# Mutating a nanobody against glutathione S-transferase P

The target was the C-terminal domain of human glutathione S-transferase P.

Target sequence: DQQEAALVDMVNDGVEDLRCKYISLIYTNYEAGKDDYVKALPGQLKPFETLLSQNQGGKTFIVGDQISFADYNLLDLLLIHEVLAPGCLDAFPLLSAYVGRLSARPKLKAFLASPEYVNLPI

Starting nanobody, numbered sequentially: EVQLVESGGGLVQPGRSLTLSCAASGFPFKLFKSGWYRQAPGKQRELVAAIRLDVTYYADSVKGRFTISRDNAKNSIYLQMNSLRPEDTALYYCAAGPHPGEGYYWGQGTQVTVSS

Folding the sequences together gives this model.
Amino acid sequence: DQQEAALVDMVNDGVEDLRCKYISLIYTNYEAGKDDYVKALPGQLKPFETLLSQNQGGKTFIVGDQISFADYNLLDLLLIHEVLAPGCLDAFPLLSAYVGRLSARPKLKAFLASPEYVNLPI
Amino acid sequence: EVQLVESGGGLVQPGRSLTLSCAASGFPFKLFKSGWYRQAPGKQRELVAAIRLDVTYYADSVKGRFTISRDNAKNSIYLQMNSLRPEDTALYYCAAGPHPGEGYYWGQGTQVTVSS
Repeated sequence: DQQEAALVDMVNDGVEDLRCKYISLIYTNYEAGKDDYVKALPGQLKPFETLLSQNQGGKTFIVGDQISFADYNLLDLLLIHEVLAPGCLDAFPLLSAYVGRLSARPKLKAFLASPEYVNLPI
Repeated sequence: EVQLVESGGGLVQPGRSLTLSCAASGFPFKLFKSGWYRQAPGKQRELVAAIRLDVTYYADSVKGRFTISRDNAKNSIYLQMNSLRPEDTALYYCAAGPHPGEGYYWGQGTQVTVSS
């Protein structure tokens, strides 16, 4: 519905904001900036834990009761940060459970392998 | 500075196998979204295989024959090419970047020629 679509757009915008910071670190400032980035990371992740808690106690999806592009986008963001900073989700039980739950879904694995998502021919 | 160096190309008979390697320097490869492209003469460059967060993708033309992998300790990705066909003949490029919507780093390419 329109309210859920607006929330999906908001979540996607928030995900892209953090993704842009990640890309900036990786491309331009990795060696000098990594420690400060990782130190700031809990504050950047907290809003997503809060949003998850506000949707059915964080037991389903980031918005609503059906999976959406926002979940795919958020999952990708969380996975790349676990590679950068192993254990970064340890303080966020809902995000940790969310990652485990969504990563096990067959349709999600197919999407994460898709050309649209991997996007190597851009 | 990021550099990608391909190796392993060559001339092989149809039905045989080759393994391509791409070594990265200047950046931890595990943070890369990476893959292999190929370009045959007179054709556009096409995606062959990709790997991101241990999730892999293959073009339909190579599924079941090619396998991409990543070795984080050696900072490298590989393309195992089995059951090679003449239409696999191309210049193969390694490509990588932190995100698909940003610029990619490219290698110089390694030639694979499949011919009797």

All structures and effects on binding were computational predictions, not measurements.

## 1. Positions 30, 57, 99 and 103

Mutating the binder's Lys30 to Ile, Tyr57 to Val, His99 to Tyr and Gly103 to Pro was predicted to be deleterious, so the starting design remained the baseline. Lys30 had rested on target Val83, Tyr57 on target Ala113 and Pro115, and His99 on target Arg19 and Ile23. Gly103 had hydrogen-bonded through its backbone to target Tyr27. Proline, rigid and lacking an amide hydrogen, may have disturbed that bond, but the variant could not be placed reliably.

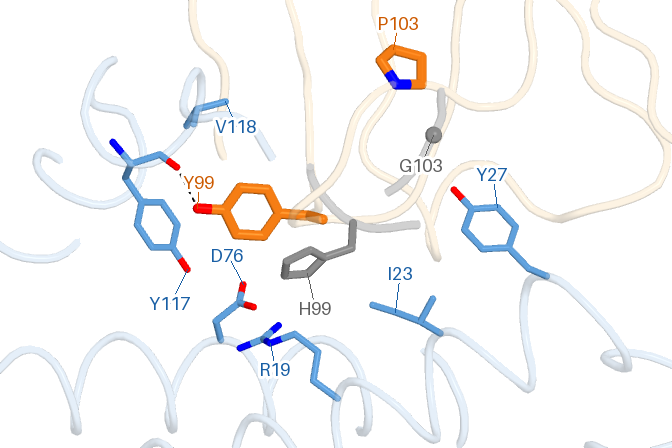
His99 to Tyr and Gly103 to Pro near target Arg19, Ile23 and Tyr27, with old side chains gray, new ones orange and target residues blue. In every panel, a dashed line is a polar contact in that particular model; the text counts only contacts that most of the models share.

## 2. Positions 30, 31 and 50

With Lys30 to Met, Leu31 to Trp and Ala50 to Val, the modelled interface deteriorated sharply. Leu31 had nestled among target Ile26, Tyr30, Val83 and Leu84, while Ala50 only grazed target Val118 and Leu120. Tryptophan may have been too bulky for leucine's hydrophobic patch, although the new contacts were uncertain.

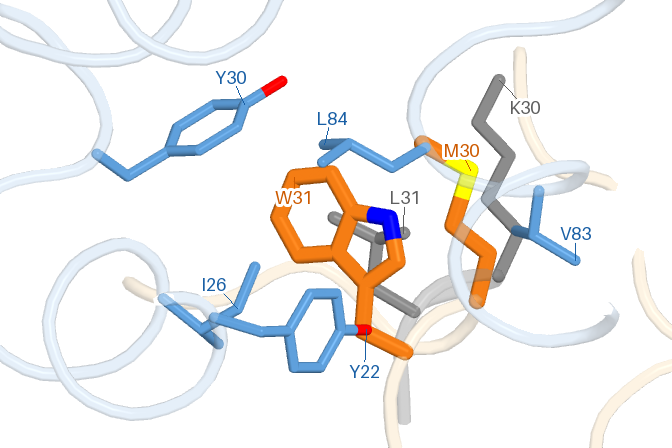
Leu31 to Trp and Lys30 to Met near target Ile26, Tyr30, Val83 and Leu84.

## 3. Positions 30 and 53

Lys30 to Trp with Leu53 to Glu came out far behind in the prediction. Leu53 had lain against target Leu79 and Ile80, where burying a carboxylate would probably be costly. No dependable arrangement emerged, and the large ring replacing Lys30 could also have been responsible.

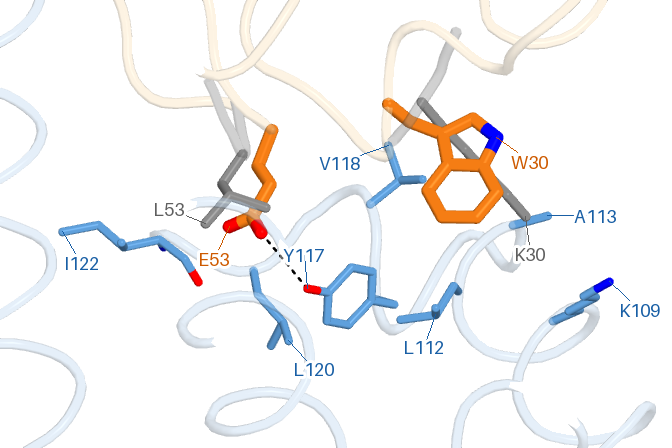
Leu53 to Glu and Lys30 to Trp with target Leu112, Ala113 and Tyr117, the old binder overlaid on the new pose.

## 4. Positions 27, 35, 98 and 99

Phe27 to Leu, Gly35 to Met, Pro98 to Lys and His99 to Tyr were together predicted to be neutral and were not kept. Binder positions 27 and 35 made no steady contact before or after. Pro98 had touched target Ile26 and Tyr27; Lys98 merely brushed the latter, while Tyr99 settled against target Ile23 and Tyr27. The binder shifted, bringing Arg52 to target Ile122 but pulling Pro28 off target Tyr30, so gains and losses may have cancelled.

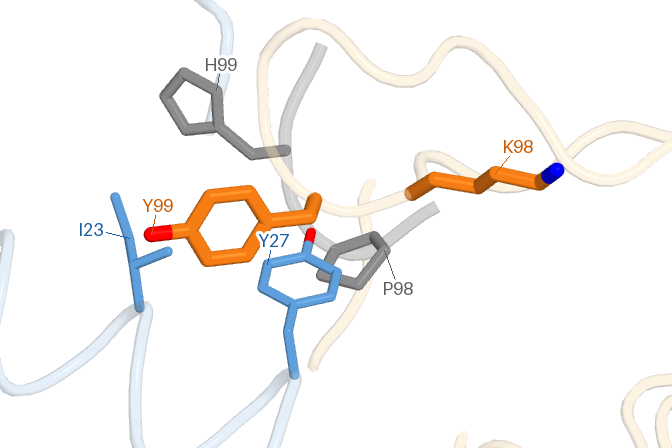
His99 to Tyr and Pro98 to Lys with target Ile23 and Tyr27, the old binder overlaid on the new pose.

## 5. Positions 99 and 102

Pairing His99 to Tyr with Glu102 to Ser was predicted to destabilize the complex. Both original residues had touched target Ile23, and their replacements could not be located with confidence. Because Tyr99 had appeared in a neutral variant, suspicion fell on shortening Glu102, though that mutation was not isolated.

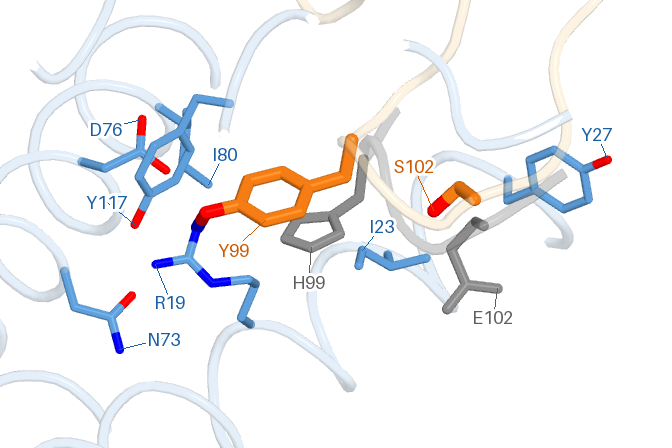
His99 to Tyr and Glu102 to Ser near target Arg19, Ile23 and Tyr27.

## 6. Positions 30, 57, 102 and 104

The variant carrying Lys30 to Ile, Tyr57 to Thr, Glu102 to Ser and Tyr104 to Asp fell behind in the prediction. The original residues had covered nonpolar surface on target Val83, Ala113, Pro115, Ile23 and Leu120. Shorter side chains plausibly covered less, but the new geometry was unresolved.

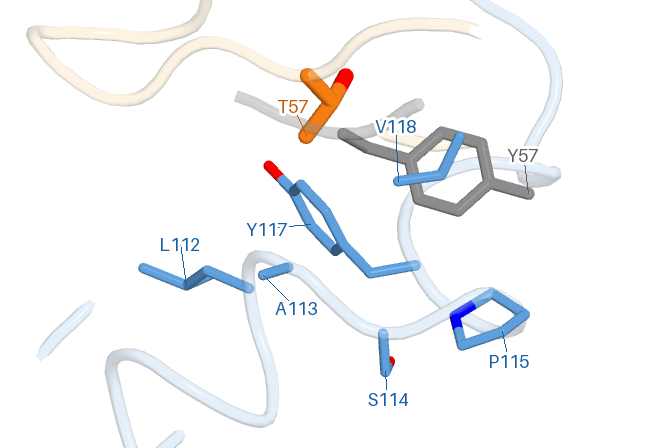
Tyr57 to Thr near target Ala113, Pro115 and Val118.

## 7. Positions 28, 55 and 57

Pro28 to Trp, Val55 to Leu and Tyr57 to Leu were probably deleterious in the prediction. Pro28 had leaned on target Tyr30, and Val55 and Tyr57 on target Ala113. Proline often stacks well on aromatic rings, so losing that pairing may have mattered, though no trustworthy pose confirmed it.

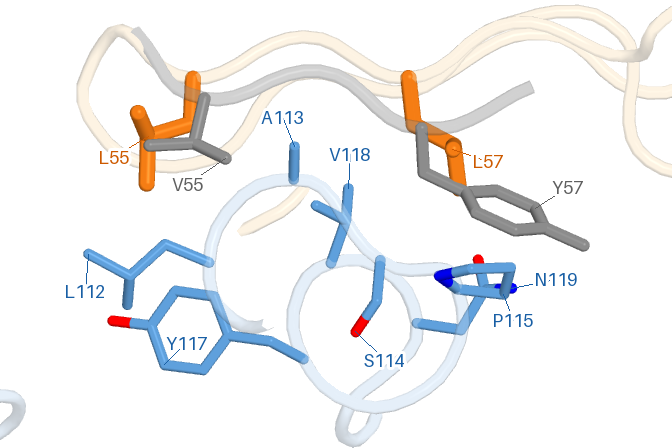
Tyr57 to Leu and Val55 to Leu near target Ala113, Pro115 and Tyr117.

## 8. Positions 27, 31, 33 and 100

After Phe27 to Met, Leu31 to Met, Lys33 to Trp and Pro100 to Leu, the modelled interface deteriorated. Lys33 had skimmed target Leu120, and Pro100 had contacted target Val118. The variant's placement was uncertain, but as in variant 2, the patch around target Ile26 may have preferred leucine's compact, branched shape.

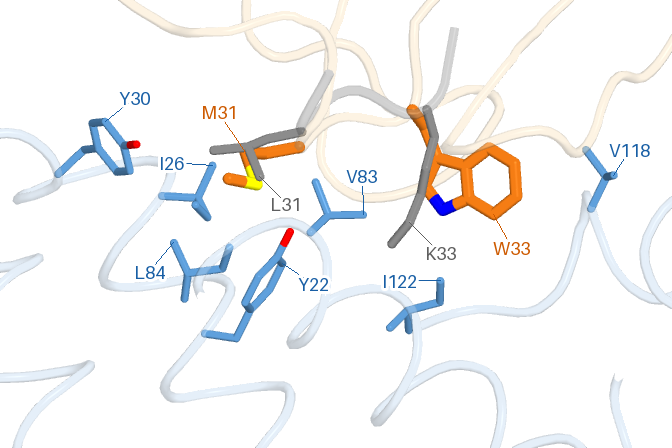
Leu31 to Met and Lys33 to Trp near target Ile26, Tyr30, Val83 and Val118.

## 9. Positions 99, 101 and 103

His99 to Met, Gly101 to Val and Gly103 to Phe left the prediction about level, and the baseline stood. In a shifted pose, Met99 reached target Ile80 and Val101 met target Ile23. Phe103, however, lacked glycine's backbone hydrogen bond to target Tyr27, and Pro98 also left that ring, perhaps offsetting the new hydrophobic contacts.

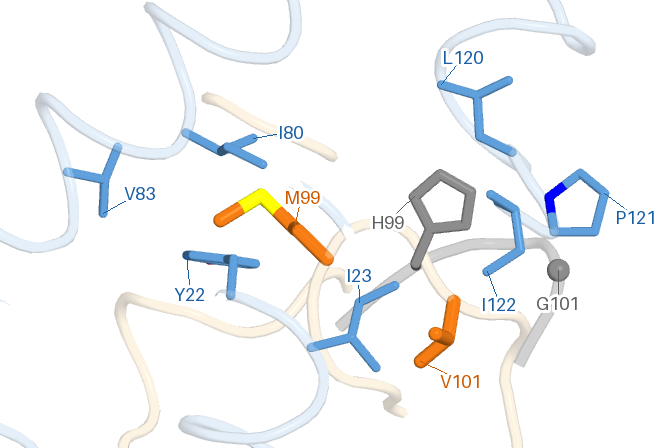
His99 to Met and Gly101 to Val near target Ile23 and Ile80.

## 10. Positions 35 and 103

Gly35 to Leu with Gly103 to Met was predicted to be beneficial and became the baseline. Leu35, like the glycine, had no steady target contact, and Met103 kept the backbone hydrogen bond to target Tyr27. The contacts therefore did not explain the gain. Replacing flexible glycines might have steadied the binder, although variants 4 and 9 had each replaced one of these without predicted benefit.

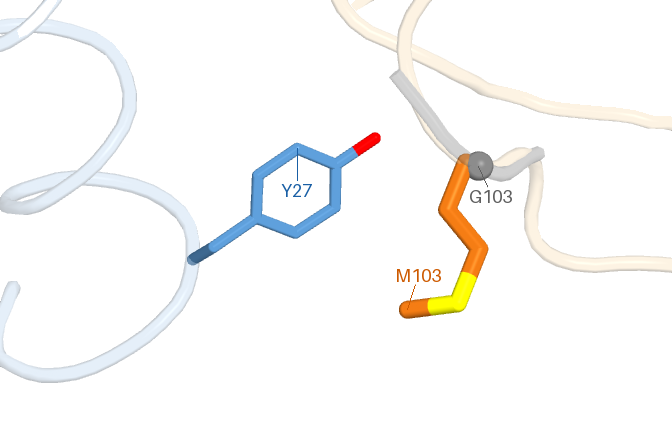
Gly103 to Met beside target Tyr27.

## 11. Positions 55, 57 and 100

With Val55 to Ala, Tyr57 to Glu and Pro100 to Ile, the modelled interface improved, and all three were carried forward. The binder shifted, and Ala55 touched target Tyr117 as well as Ala113. Glu57 kept tyrosine's contact with target Pro115, added target Val118 and hydrogen-bonded to target Asn119. Ile100 gave up the contacts that Pro100 had made in the baseline with target Leu120 and Ile122, and Leu53 left target Leu79 while gaining target Tyr117. Slimmer side chains at 55 and 57 may have let their loop sit closer to the target.

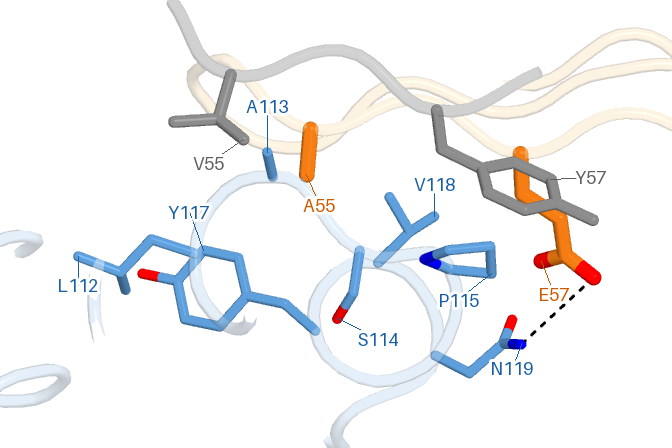
Val55 to Ala and Tyr57 to Glu near target Ala113, Pro115, Tyr117 and Asn119.

## 12. Positions 28, 33 and 102

Pro28 to Ile, Lys33 to Thr and Glu102 to Leu were predicted to destabilize the complex severely. In the baseline, Lys33 hydrogen-bonded to the backbone of target Val118 and Leu120, Pro28 lay on target Tyr30, and Glu102 grazed target Tyr27. Threonine probably lacked lysine's reach, but without a reliable pose no single loss could be blamed.

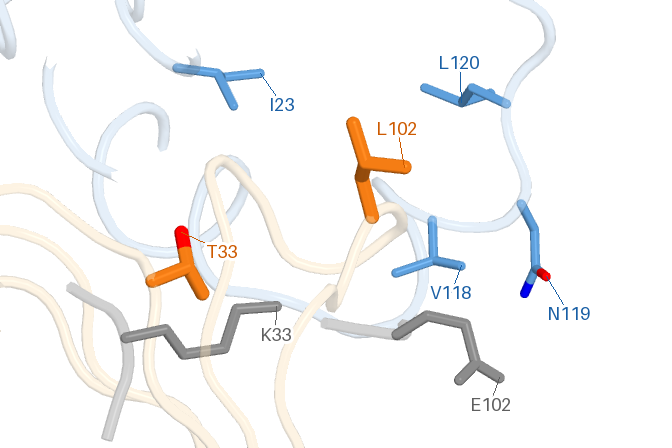
Lys33 to Thr and Glu102 to Leu near target Ile23, Val118 and Leu120.

## 13. Positions 33, 98 and 104

Lys33 to Pro, Pro98 to Val and Tyr104 to Asp came out about even in the prediction and were not adopted. Pro33 traded lysine's hydrogen bonds for contact with target Ile122. Val98 lost proline's hold on target Tyr27 and Ile122, and Asp104 made no lasting contact. New hydrogen bonds from Arg52 to the backbone of target Leu120 and Ile122 may have compensated, suggesting that Lys33 was replaceable.

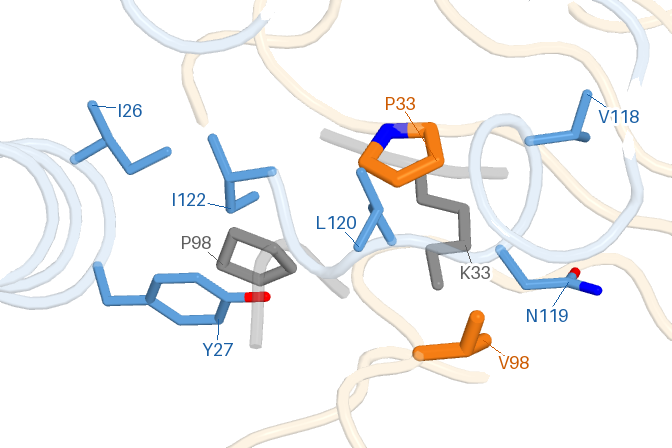
Lys33 to Pro and Pro98 to Val near target Tyr27, Asn119 and Ile122.

## 14. Positions 28 and 102

Combining Pro28 to Leu with Glu102 to Tyr was predicted to be strongly deleterious. No credible pose emerged, as in variant 12, which had changed both positions too. Losing proline's fit against target Tyr30 was one possible cause. Removing a negative charge was another, since the faint contact of Glu102 with target Tyr27 explained little.

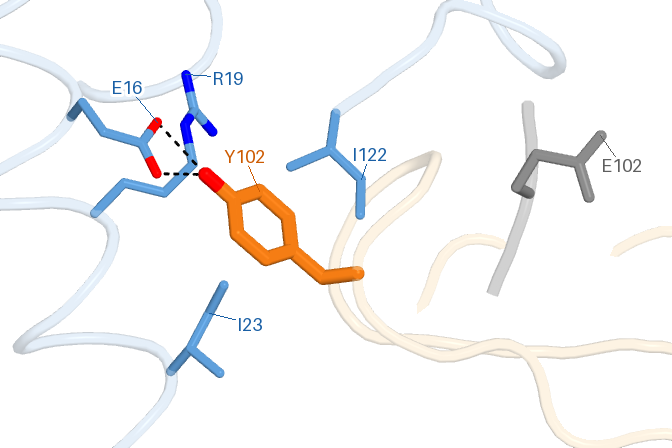
Glu102 to Tyr with target Glu16, Arg19 and Ile23, the old binder overlaid on the new pose.

## 15. Positions 50 and 56

Ala50 to Phe and Thr56 to Ile were neutral in the prediction, leaving the baseline unchanged. Phe50 pressed against target Val118 and Leu120, where alanine had scarcely reached, while Ile56 lost threonine's glancing contacts. The binder shifted and drew Leu53 and Ala55 off target Tyr117, apparently exchanging one hydrophobic fit for another.

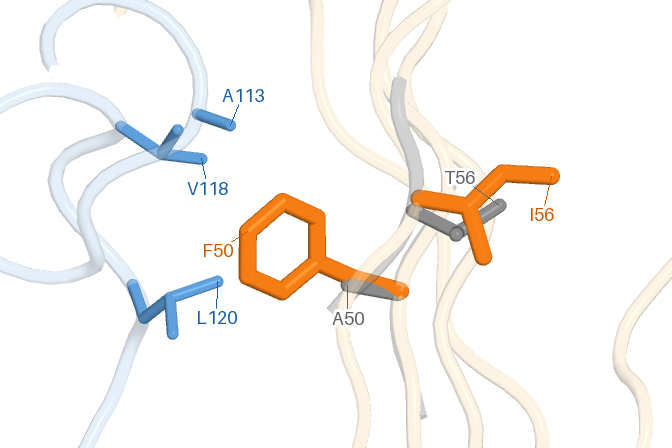
Ala50 to Phe and Thr56 to Ile with target Ala113, Val118 and Leu120, the old binder overlaid on the new pose.

## 16. Positions 54, 57, 98 and 104

Asp54 to Glu, Glu57 to Met, Pro98 to Ile and Tyr104 to Ser were predicted to stabilize the complex and were kept. Met57 lost glutamate's hydrogen bond but lay along target Pro115, Val118 and Asn119. Ile98 retained target Tyr27 and Ile122, added target Ile23, and made its backbone hydrogen bond to target Tyr27 instead of Ile122. Neither Glu54 nor Ser104 steadily touched the target, so nonpolar packing at 57 and 98 was a plausible but unproven explanation.

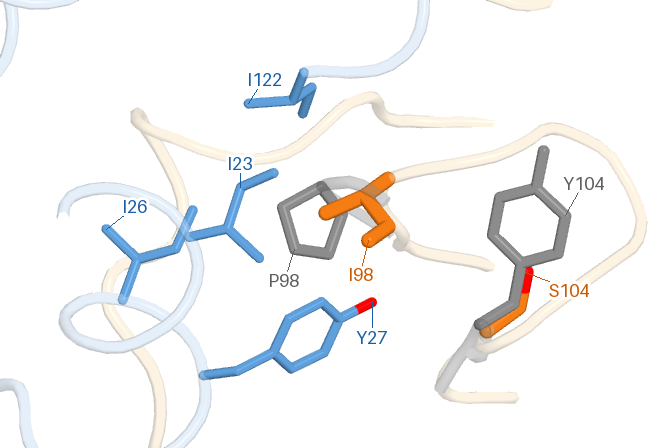
Pro98 to Ile and Tyr104 to Ser near target Ile23, Tyr27 and Ile122.

## What the predictions favored

Variant 16 was the best design, accumulating the changes from variants 10, 11 and 16. It came out far ahead of the start in the prediction, with moderate confidence in its modelled interface.

Final sequence: EVQLVESGGGLVQPGRSLTLSCAASGFPFKLFKSLWYRQAPGKQRELVAAIRLEATMYADSVKGRFTISRDNAKNSIYLQMNSLRPEDTALYYCAAGIHIGEMSYWGQGTQVTVSS

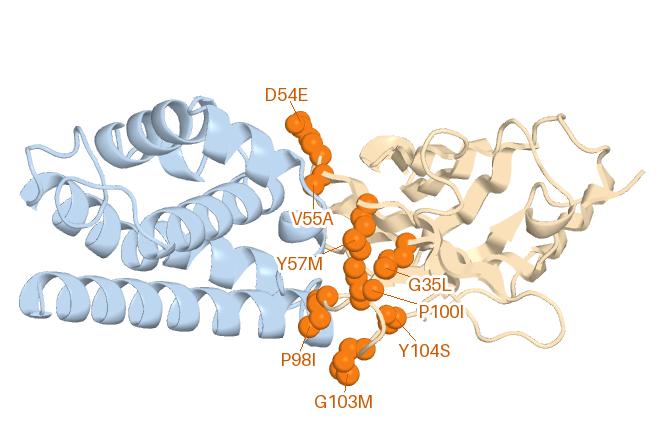
The whole final complex, with the target pale blue, the binder pale orange and side chains that differ from the start as orange spheres.

The predictions favored a largely hydrophobic grip. Binder Pro28, Leu31 and Phe32 covered the patch around target Ile26, with Lys30 holding target Val83. Target Tyr27 took packing from Ile98 and Tyr105 and hydrogen bonds with the backbones of Ile98 and Met103. Along target Ala113 to Asn119, the best design used Leu53, a small Ala55 and a long, flexible Met57. Polar anchors came from Lys33 and from Arg52, which formed a salt bridge with target Asp76 but was never mutated.

The predictions argued against replacing binder Pro28, Lys30, Leu31 or Glu102, or putting a negative charge at 53. Every such variant fell behind, or probably did, although each carried other mutations too. Extra bulk brought no net predicted gain when the binder shifted away from its existing contacts with target Tyr27 or Tyr117.